Interviewer: The target is a type II bacterial toxin-antitoxin system ParE-like toxin domain-containing protein from Nitrososphaerota incertae sedis.

Its sequence, possibly a single domain, is: MWDADFDNLFRRQYKRLDSQLQKRVDDAVAEIVGSEDPTKLGEQKRGHLKHFYAYDLGRQYRIIYNISYNTKTIIFSNVGSHKQVYGKD

The starting nanobody, numbered sequentially, is: QVQLQESGGGLVQPGGSLTLSCAASGYTEDIYRYGWFRQAPGKENEGVAAIYTIANVTTYADSVKGRFTISRDNAKDTVYLRMNSLKPEDTAIYYCASRSYESGSDEPTDYWGQGTQVTVSS

Folding the sequences together gives this model.
């Protein structure tokens, strides 16, 4: 069983979602935290973000998380649409 | 600052039930996780159950799944641990903890209660 931690940005993004998406996020967080291997639930990102995973919520929305094995903690960084989550660098 | 006060501990027979309460006061608006932890004599502190305010998610240690239920009363800033089918192995000091971001900090802060003793003995 994994512990969870939520970045301040994730909290703000979550509050902006409609209620249907918030429910999808609630279910996804529960699934990730309760999994034996949370790396199998998301697509691993590339490049400088290679330590992050993206869980597909549908409607082009996703959760960005990483895994701290030292503390056995799932760290939820972002949630939102593709543009809101990945940005343009 | 967050202050936490546990109550409801006591002596109970094996197979019995007990409900712990944790009342939060102070700056509770940014709390995103409440947890129950326990420490038995000679053992390390272990997580028992957690409830997340952001995602409305509950989690449990394997040793208590199906017997313990964590819940929260949003209006009262109070978290409960309902413990059923209690075993001698559940004997411990139970601590309530909260996790939040404080103003001006990028890292979360934990606050702990004083603990309440639960003793399961025949």
């Amino acid at each position: 069983m994994w512990d969870a931690d939520f970045d301040n940005l994730f909290r703000r993004q979550y509050k902006r979602l409609d209620s249907q998406l918030q429910k999808r996020v609630d279910d996804a967080v529960a699934e990730i935290v309760g999994s034996e291997d949370p790396t199998k639930l998301g697509e691993q990102k590339r490049g400088h973000l290679k330590h992050f995973y993206a869980y597909d919520l549908g409607r082009q929305y996703r959760i960005i998380y990483n895994i701290s094995y030292n503390t056995k903690t799932i760290i939820f960084s972002n949630v939102g649409s593709h543009k809101q989550v990945y940005g343009k660098d | 600052q967050v202050q936490l006060q546990e109550s409801g501990g006591g002596l109970v027979q094996p197979g019995g039930s007990l409900t712990l309460s944790c009342a939060a006061s102070g700056y509770t608006e940014d709390i995103y996780r409440y947890g129950w932890f326990r420490q038995a004599p000679g053992k390390e502190n272990e997580g028992v159950a957690a409830i997340y305010t952001i995602a409305n998610v509950t989690t449990y240690a394997d040793s208590v799944k199906g017997r313990f239920t964590i819940s929260r009363d949003n209006a009262k800033d109070t978290v409960y641990l309902r413990m059923n089918s209690l075993k001698p192995e559940d004997t411990a000091i139970y601590y309530c903890a909260s996790r939040s971001y404080e103003s001006g900090s990028d890292e979360p802060t934990d606050y702990w209660g004083q603990g309440t003793q639960v003793t399961v003995s025949s």

Designer: All structures and binding outcomes here are predictions, with no measurements behind them.

Interviewer: Would Y32->H/I54->S/R99->K leave the nanobody binding the target any differently?

Designer: Yes, more strongly by prediction, so this becomes the parent sequence. The start has no reliable pose, whereas now K99 in the binder's CDR3 forms salt bridges with target D3 and D5. Binder S54 in CDR2 rests against target F6 and R11, and H32 in CDR1 grazes target A4, D5 and F6. No single substitution can take the credit.

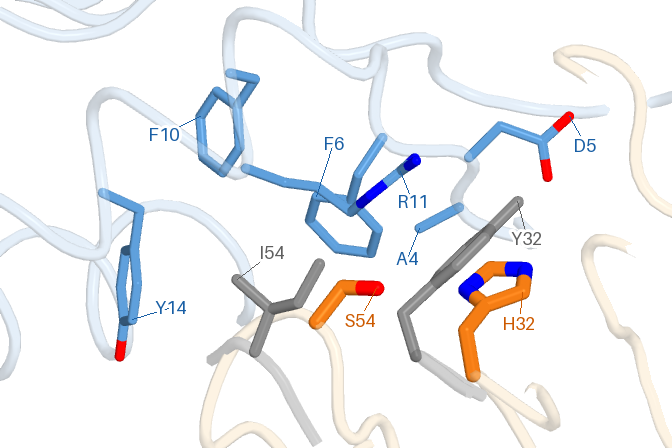
I54->S and Y32->H near target F6 and R11, with old side chains gray, new ones orange and target residues blue. Dashes in these pictures mark polar contacts in a single prediction; the description keeps to bonds found in a majority of the models.

Interviewer: Is R33->Y/T59->I/K99->N an improvement over the parent sequence?

Designer: No, it's a large predicted step backward, with no dependable pose. In the parent sequence, binder R33 and K99 pair with the target's acidic strand, and T59 meets target V33. Removing both positive charges is a plausible cause.

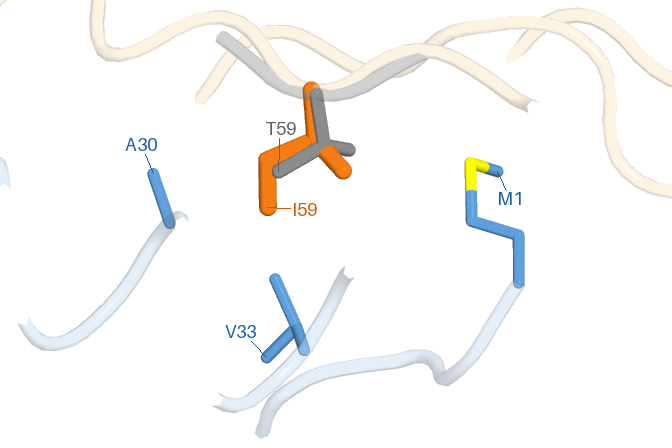
T59->I overlaid on the parent pose, beside target M1, A30 and V33.

Interviewer: Does R33->Y/V57->N bind more tightly or more loosely?

Designer: Far more loosely in the prediction, and its placement is uncertain. Tyrosine cannot keep binder R33's salt bridge to target D3, and polar asparagine may suit the helix at target D26, V29 and A30 less well than valine.

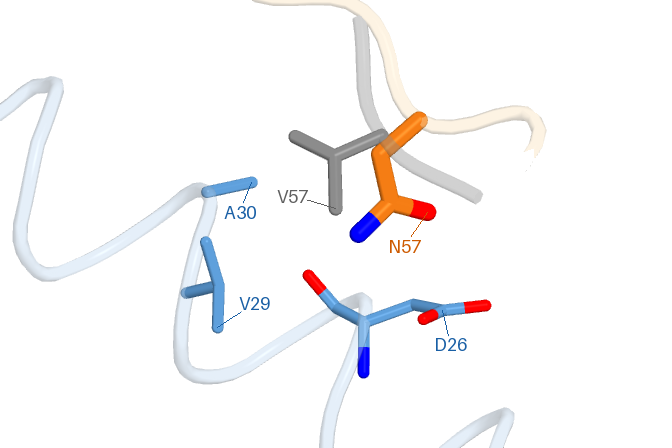
V57->N overlaid on the parent pose, beside target D26, V29 and A30.

Interviewer: Is Y52->M/N56->R/T59->L a better binder than the parent sequence?

Designer: No, it's predicted to be much poorer, without a settled pose. Binder Y52 hydrogen-bonds to target D3 and the A4 backbone while lying against A4 and F6. Methionine lacks its ring and hydroxyl, though disturbing binder N56's backbone bond to target D26, or T59's packing, may also matter.

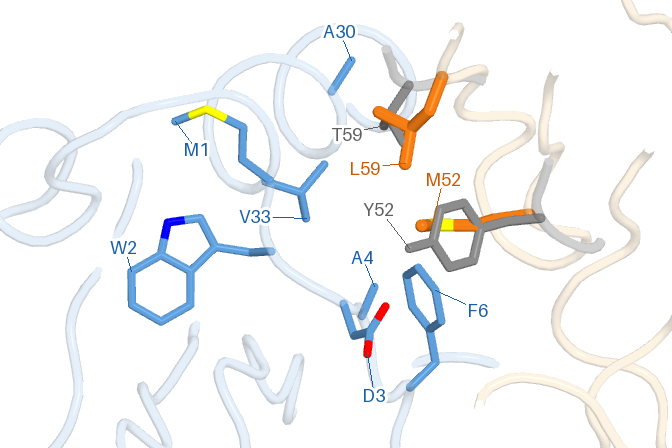
Y52->M and T59->L with target D3, A4, F6 and V33.

Interviewer: What verdict would you give H32->K?

Designer: Strongly unfavourable; predicted binding falls and the pose becomes unreliable. Binder H32 only brushes the target, so lost contacts don't explain it. Perhaps another positive charge is unwelcome near target R11.

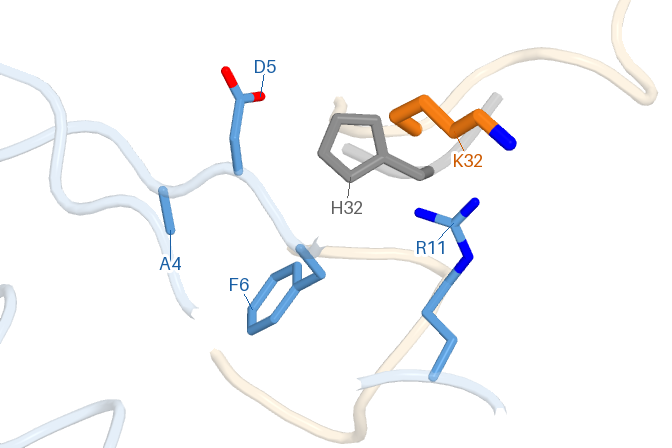
H32->K with target A4, D5, F6 and R11.

Interviewer: Can I order A50->V/P108->Y without worrying about losing binding?

Designer: No, binding is expected to drop sharply, and no clear pose emerges. Binder A50 just reaches target M1, and binder P108 skims target D5. Larger side chains may crowd the interface, or losing proline may reshape CDR3.

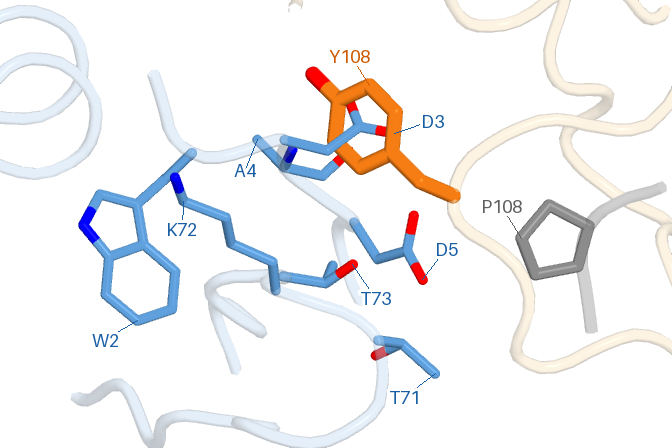
P108->Y overlaid on the parent pose, near target D3, D5 and T71 to T73.

Interviewer: Would H32->Y/K99->R change binding?

Designer: Yes, it's modelled as much weaker, with no trustworthy pose. This restores two starting residues, showing that binder S54 alone is insufficient. Arginine may fit target D3 and D5 less well than lysine despite sharing its charge, or tyrosine may be too bulky.

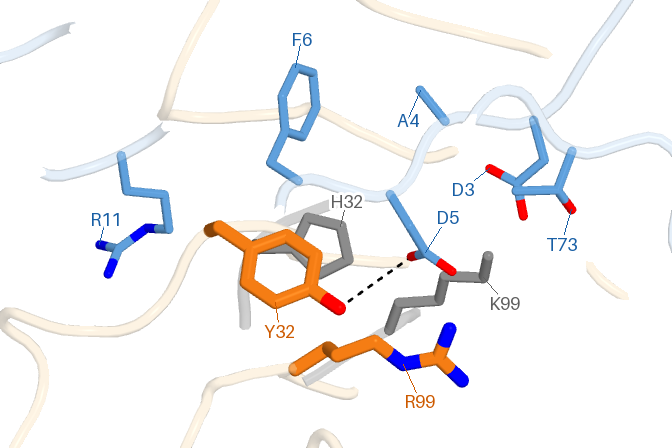
H32->Y and K99->R with target D3, D5, F6 and R11.

Interviewer: Does S54->R/Y101->N improve on the parent sequence?

Designer: No, it's a big computed setback that leaves the pose in doubt. Arginine brings bulk and like charge toward target R11. Asparagine replaces binder Y101, which hydrogen-bonds to the target's F6 backbone and leans on R11. Either substitution could be responsible.

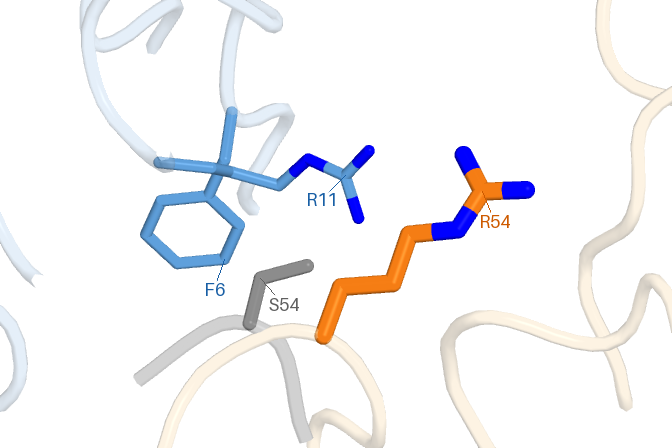
S54->R beside target F6 and R11.

Interviewer: Is binding tighter or looser with A50->G/Y52->F/T59->Y?

Designer: Much looser, by prediction, and without a convincing pose. Phenylalanine keeps binder Y52's ring but drops its hydrogen-bonding hydroxyl. That is one suspect, alongside glycine's flexibility and a large tyrosine next to target V33.

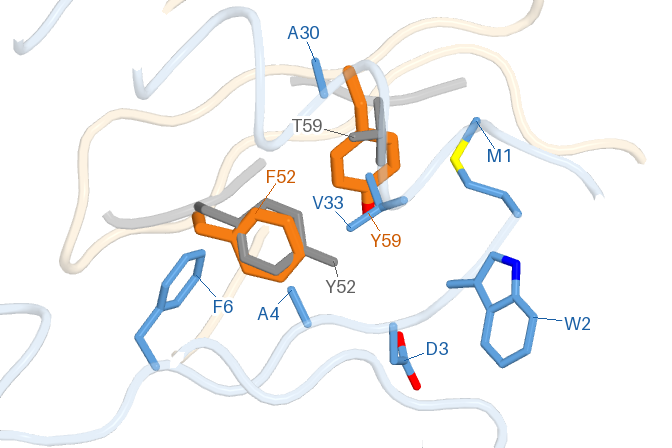
Y52->F and T59->Y with target D3, A4, F6 and V33.

Interviewer: What is your verdict on A55->V?

Designer: Strongly favourable; predicted binding goes up, and this becomes the parent sequence. Binder A55 in CDR2 sits against target F6 and Y14. Valine keeps both and also reaches F10, so its extra methyl groups probably fill this aromatic patch more completely.

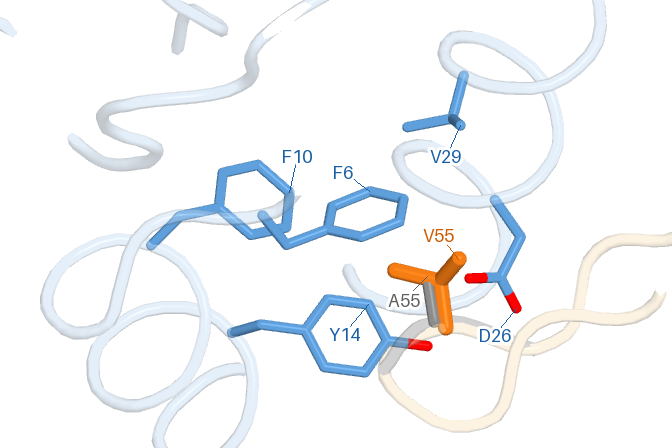
A55->V among target F6, F10, Y14, D26 and V29.

Interviewer: Can I order H32->Q/D110->E without losing binding?

Designer: Yes, binding is predicted to improve, and both join the parent sequence. Binder Q32 lightly touches target D5, F6 and R11, where histidine grazed A4 and D5. Binder position 110 makes no lasting contact either way, and Y101 loses its bond to the target's F6 backbone. These contacts don't explain the gain.

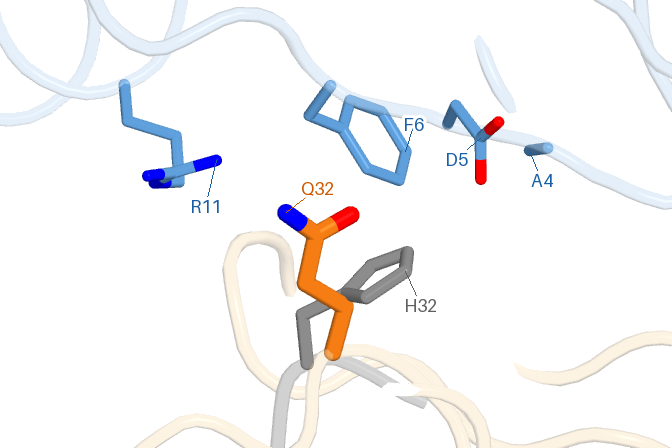
H32->Q with target A4, D5, F6 and R11.

Interviewer: Would V57->I/Y101->D bind any differently?

Designer: Yes, far more weakly in the model. At binder position 57, isoleucine trades target A30 for F6. Binder Y101 hydrogen-bonds to and rests on target D5 in the parent sequence, while aspartate holds no steady contact. Repulsion from that acidic strand may contribute.

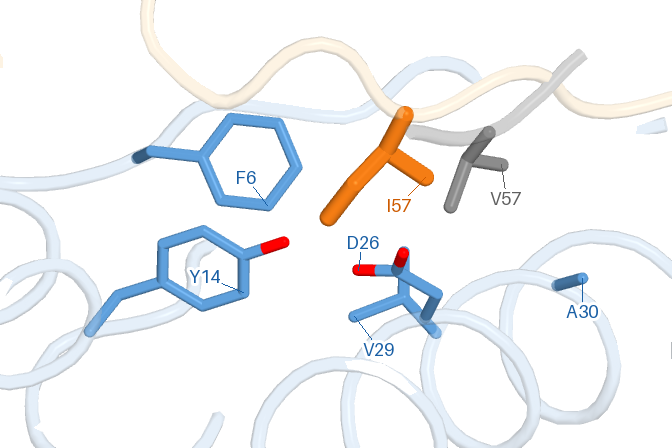
V57->I with target F6, D26, V29 and A30.

Interviewer: Is S54->A an improvement?

Designer: No, it's predicted to be on par, so the parent sequence keeps serine. Alanine meets the same target residues, F6 and R11, suggesting that the hydroxyl contributes little.

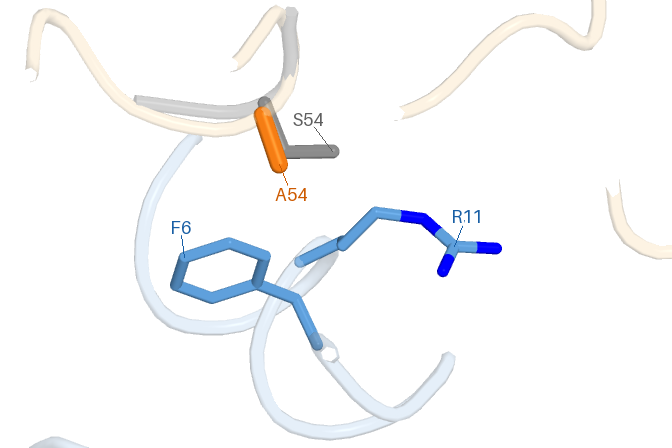
S54->A beside target F6 and R11.

Interviewer: Does Y52->H/S54->W/T59->L hold the target more tightly or more loosely?

Designer: Far more loosely, as computed. Tryptophan adds target F10 and Y14, and leucine adds M1. But histidine loses binder Y52's hydrogen bonds and scarcely reaches target A4 and F6, while binder V55 loses F6. The new contacts apparently cannot compensate.

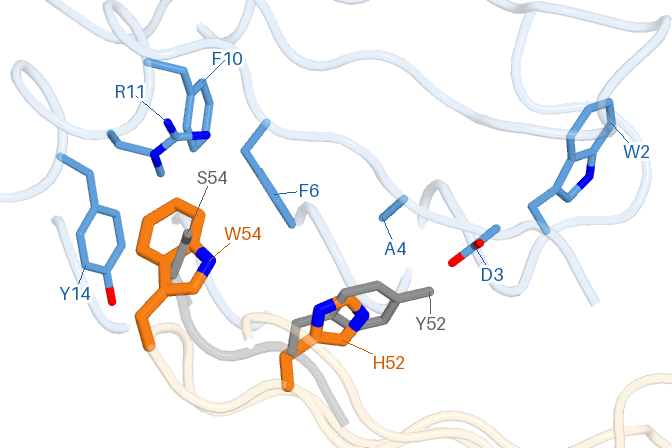
S54->W and Y52->H with target D3, F6, F10, R11 and Y14.

Interviewer: Is S54->I/V55->M/K99->H a better binder?

Designer: No, it's predicted to be far poorer. Isoleucine keeps serine's partners, methionine adds target V29, and binder Y101 shifts its packing from target D5 to R11. Histidine gives up binder K99's salt bridges to target D3 and D5 and its bond to the A4 backbone. Being shorter and mostly neutral, it is the likeliest cause, though not an isolated one.

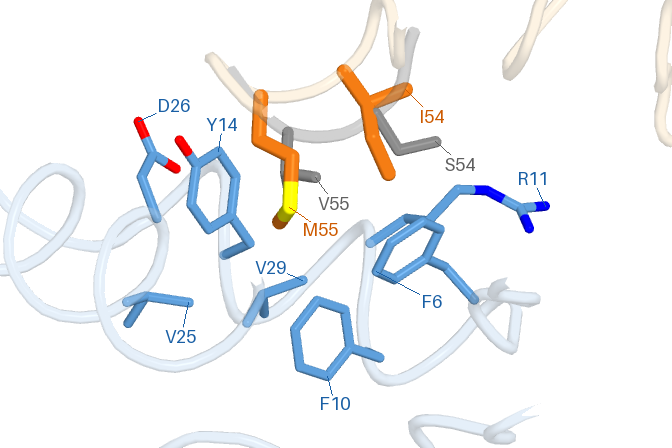
V55->M and S54->I with target F6, F10, R11, Y14 and V29.

Interviewer: How would you judge Y52->I/V55->I/T59->I?

Designer: Very unfavourable; modelled binding goes down. Binder I52 retains only target F6, I55 swaps target F10 for V29, and I59 adds target M1. Binder S54 also loses its packing and N56 its bond to target D26, suggesting that CDR2 as a whole sits less snugly.

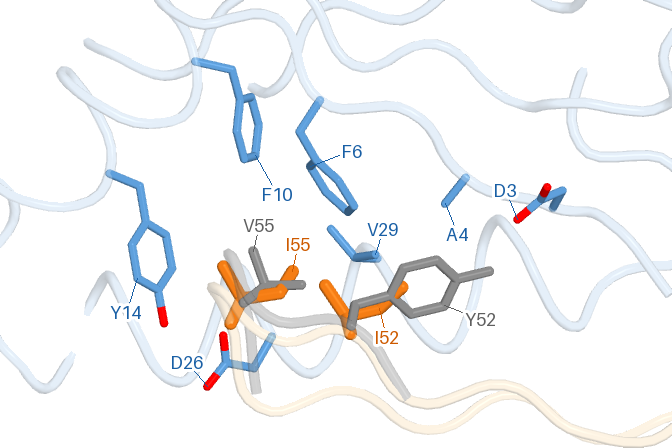
V55->I and Y52->I with target D3, F6, F10, Y14 and V29.

Interviewer: Can I order R33->Q and expect to keep binding?

Designer: No, predicted binding drops steeply. Glutamine hydrogen-bonds to target D3 but cannot form arginine's salt bridge. Binder T59 loses target V33, and a new bond from binder Q32 to target R11 doesn't make up the difference. This lone substitution suggests that R33's charge matters.

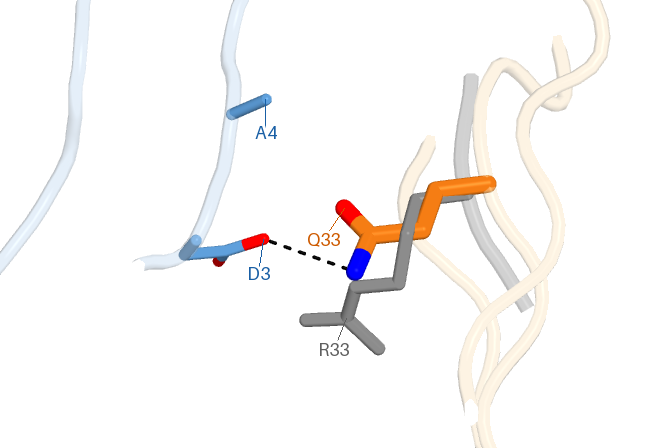
R33->Q beside target D3 and A4.

Interviewer: Would S54->K make any difference to binding?

Designer: Essentially none is predicted, so serine stays. Lysine still lies against target R11, despite their like charges, but no longer against F6. Its flexibility may ease the repulsion.

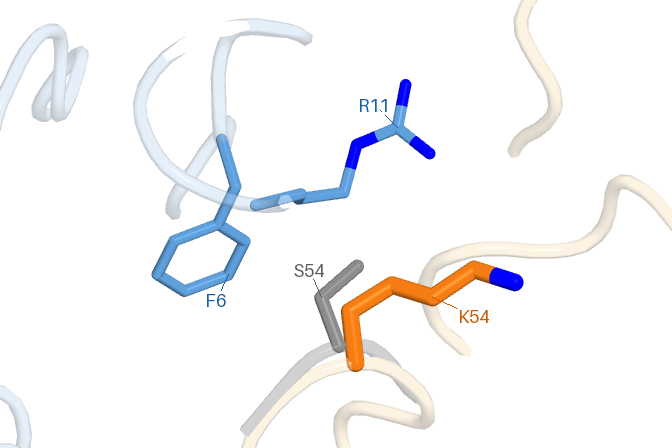
S54->K beside target F6 and R11.

Interviewer: Which design comes out best overall?

Designer: The one carrying Y32->Q/I54->S/A55->V/R99->K/D110->E, which has a confidently modelled interface and is predicted to bind far better than the start.

Its sequence is: QVQLQESGGGLVQPGGSLTLSCAASGYTEDIQRYGWFRQAPGKENEGVAAIYTSVNVTTYADSVKGRFTISRDNAKDTVYLRMNSLKPEDTAIYYCASKSYESGSDEPTEYWGQGTQVTVSS

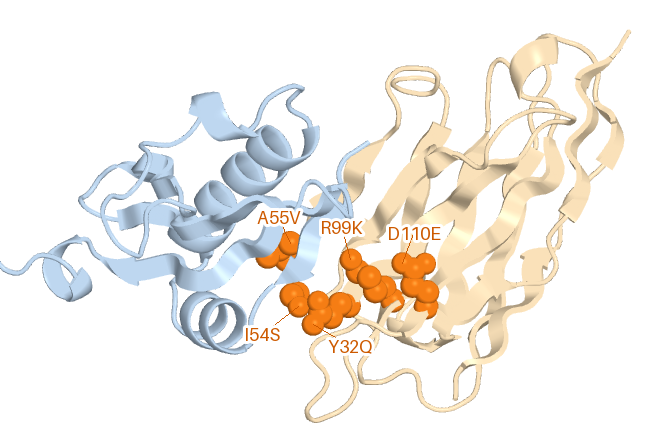
The whole final complex, with the target pale blue, the binder pale orange and side chains that differ from the start as orange spheres.

Interviewer: What does this target want from a binder?

Designer: The predictions favour positive charge and hydrogen bonds along its acidic strand: binder R33 and Y52 at target D3, binder K99 at both D3 and D5, and binder Y101 at D5. They also favour compact CDR2 side chains, with V55 against target F6, F10 and Y14, and V57 and T59 along the target helix from D26 to V33, where binder N56 adds a backbone hydrogen bond. Binder position 54 is more permissive, accepting serine, alanine or lysine.

They argue against glutamine at binder position 33 and lysine at 32. Every variant replacing binder Y52, V57, T59, K99 or Y101 also fares much worse, though always alongside other substitutions. Avoid gaining bulk at the expense of the salt bridges and hydrogen bonds.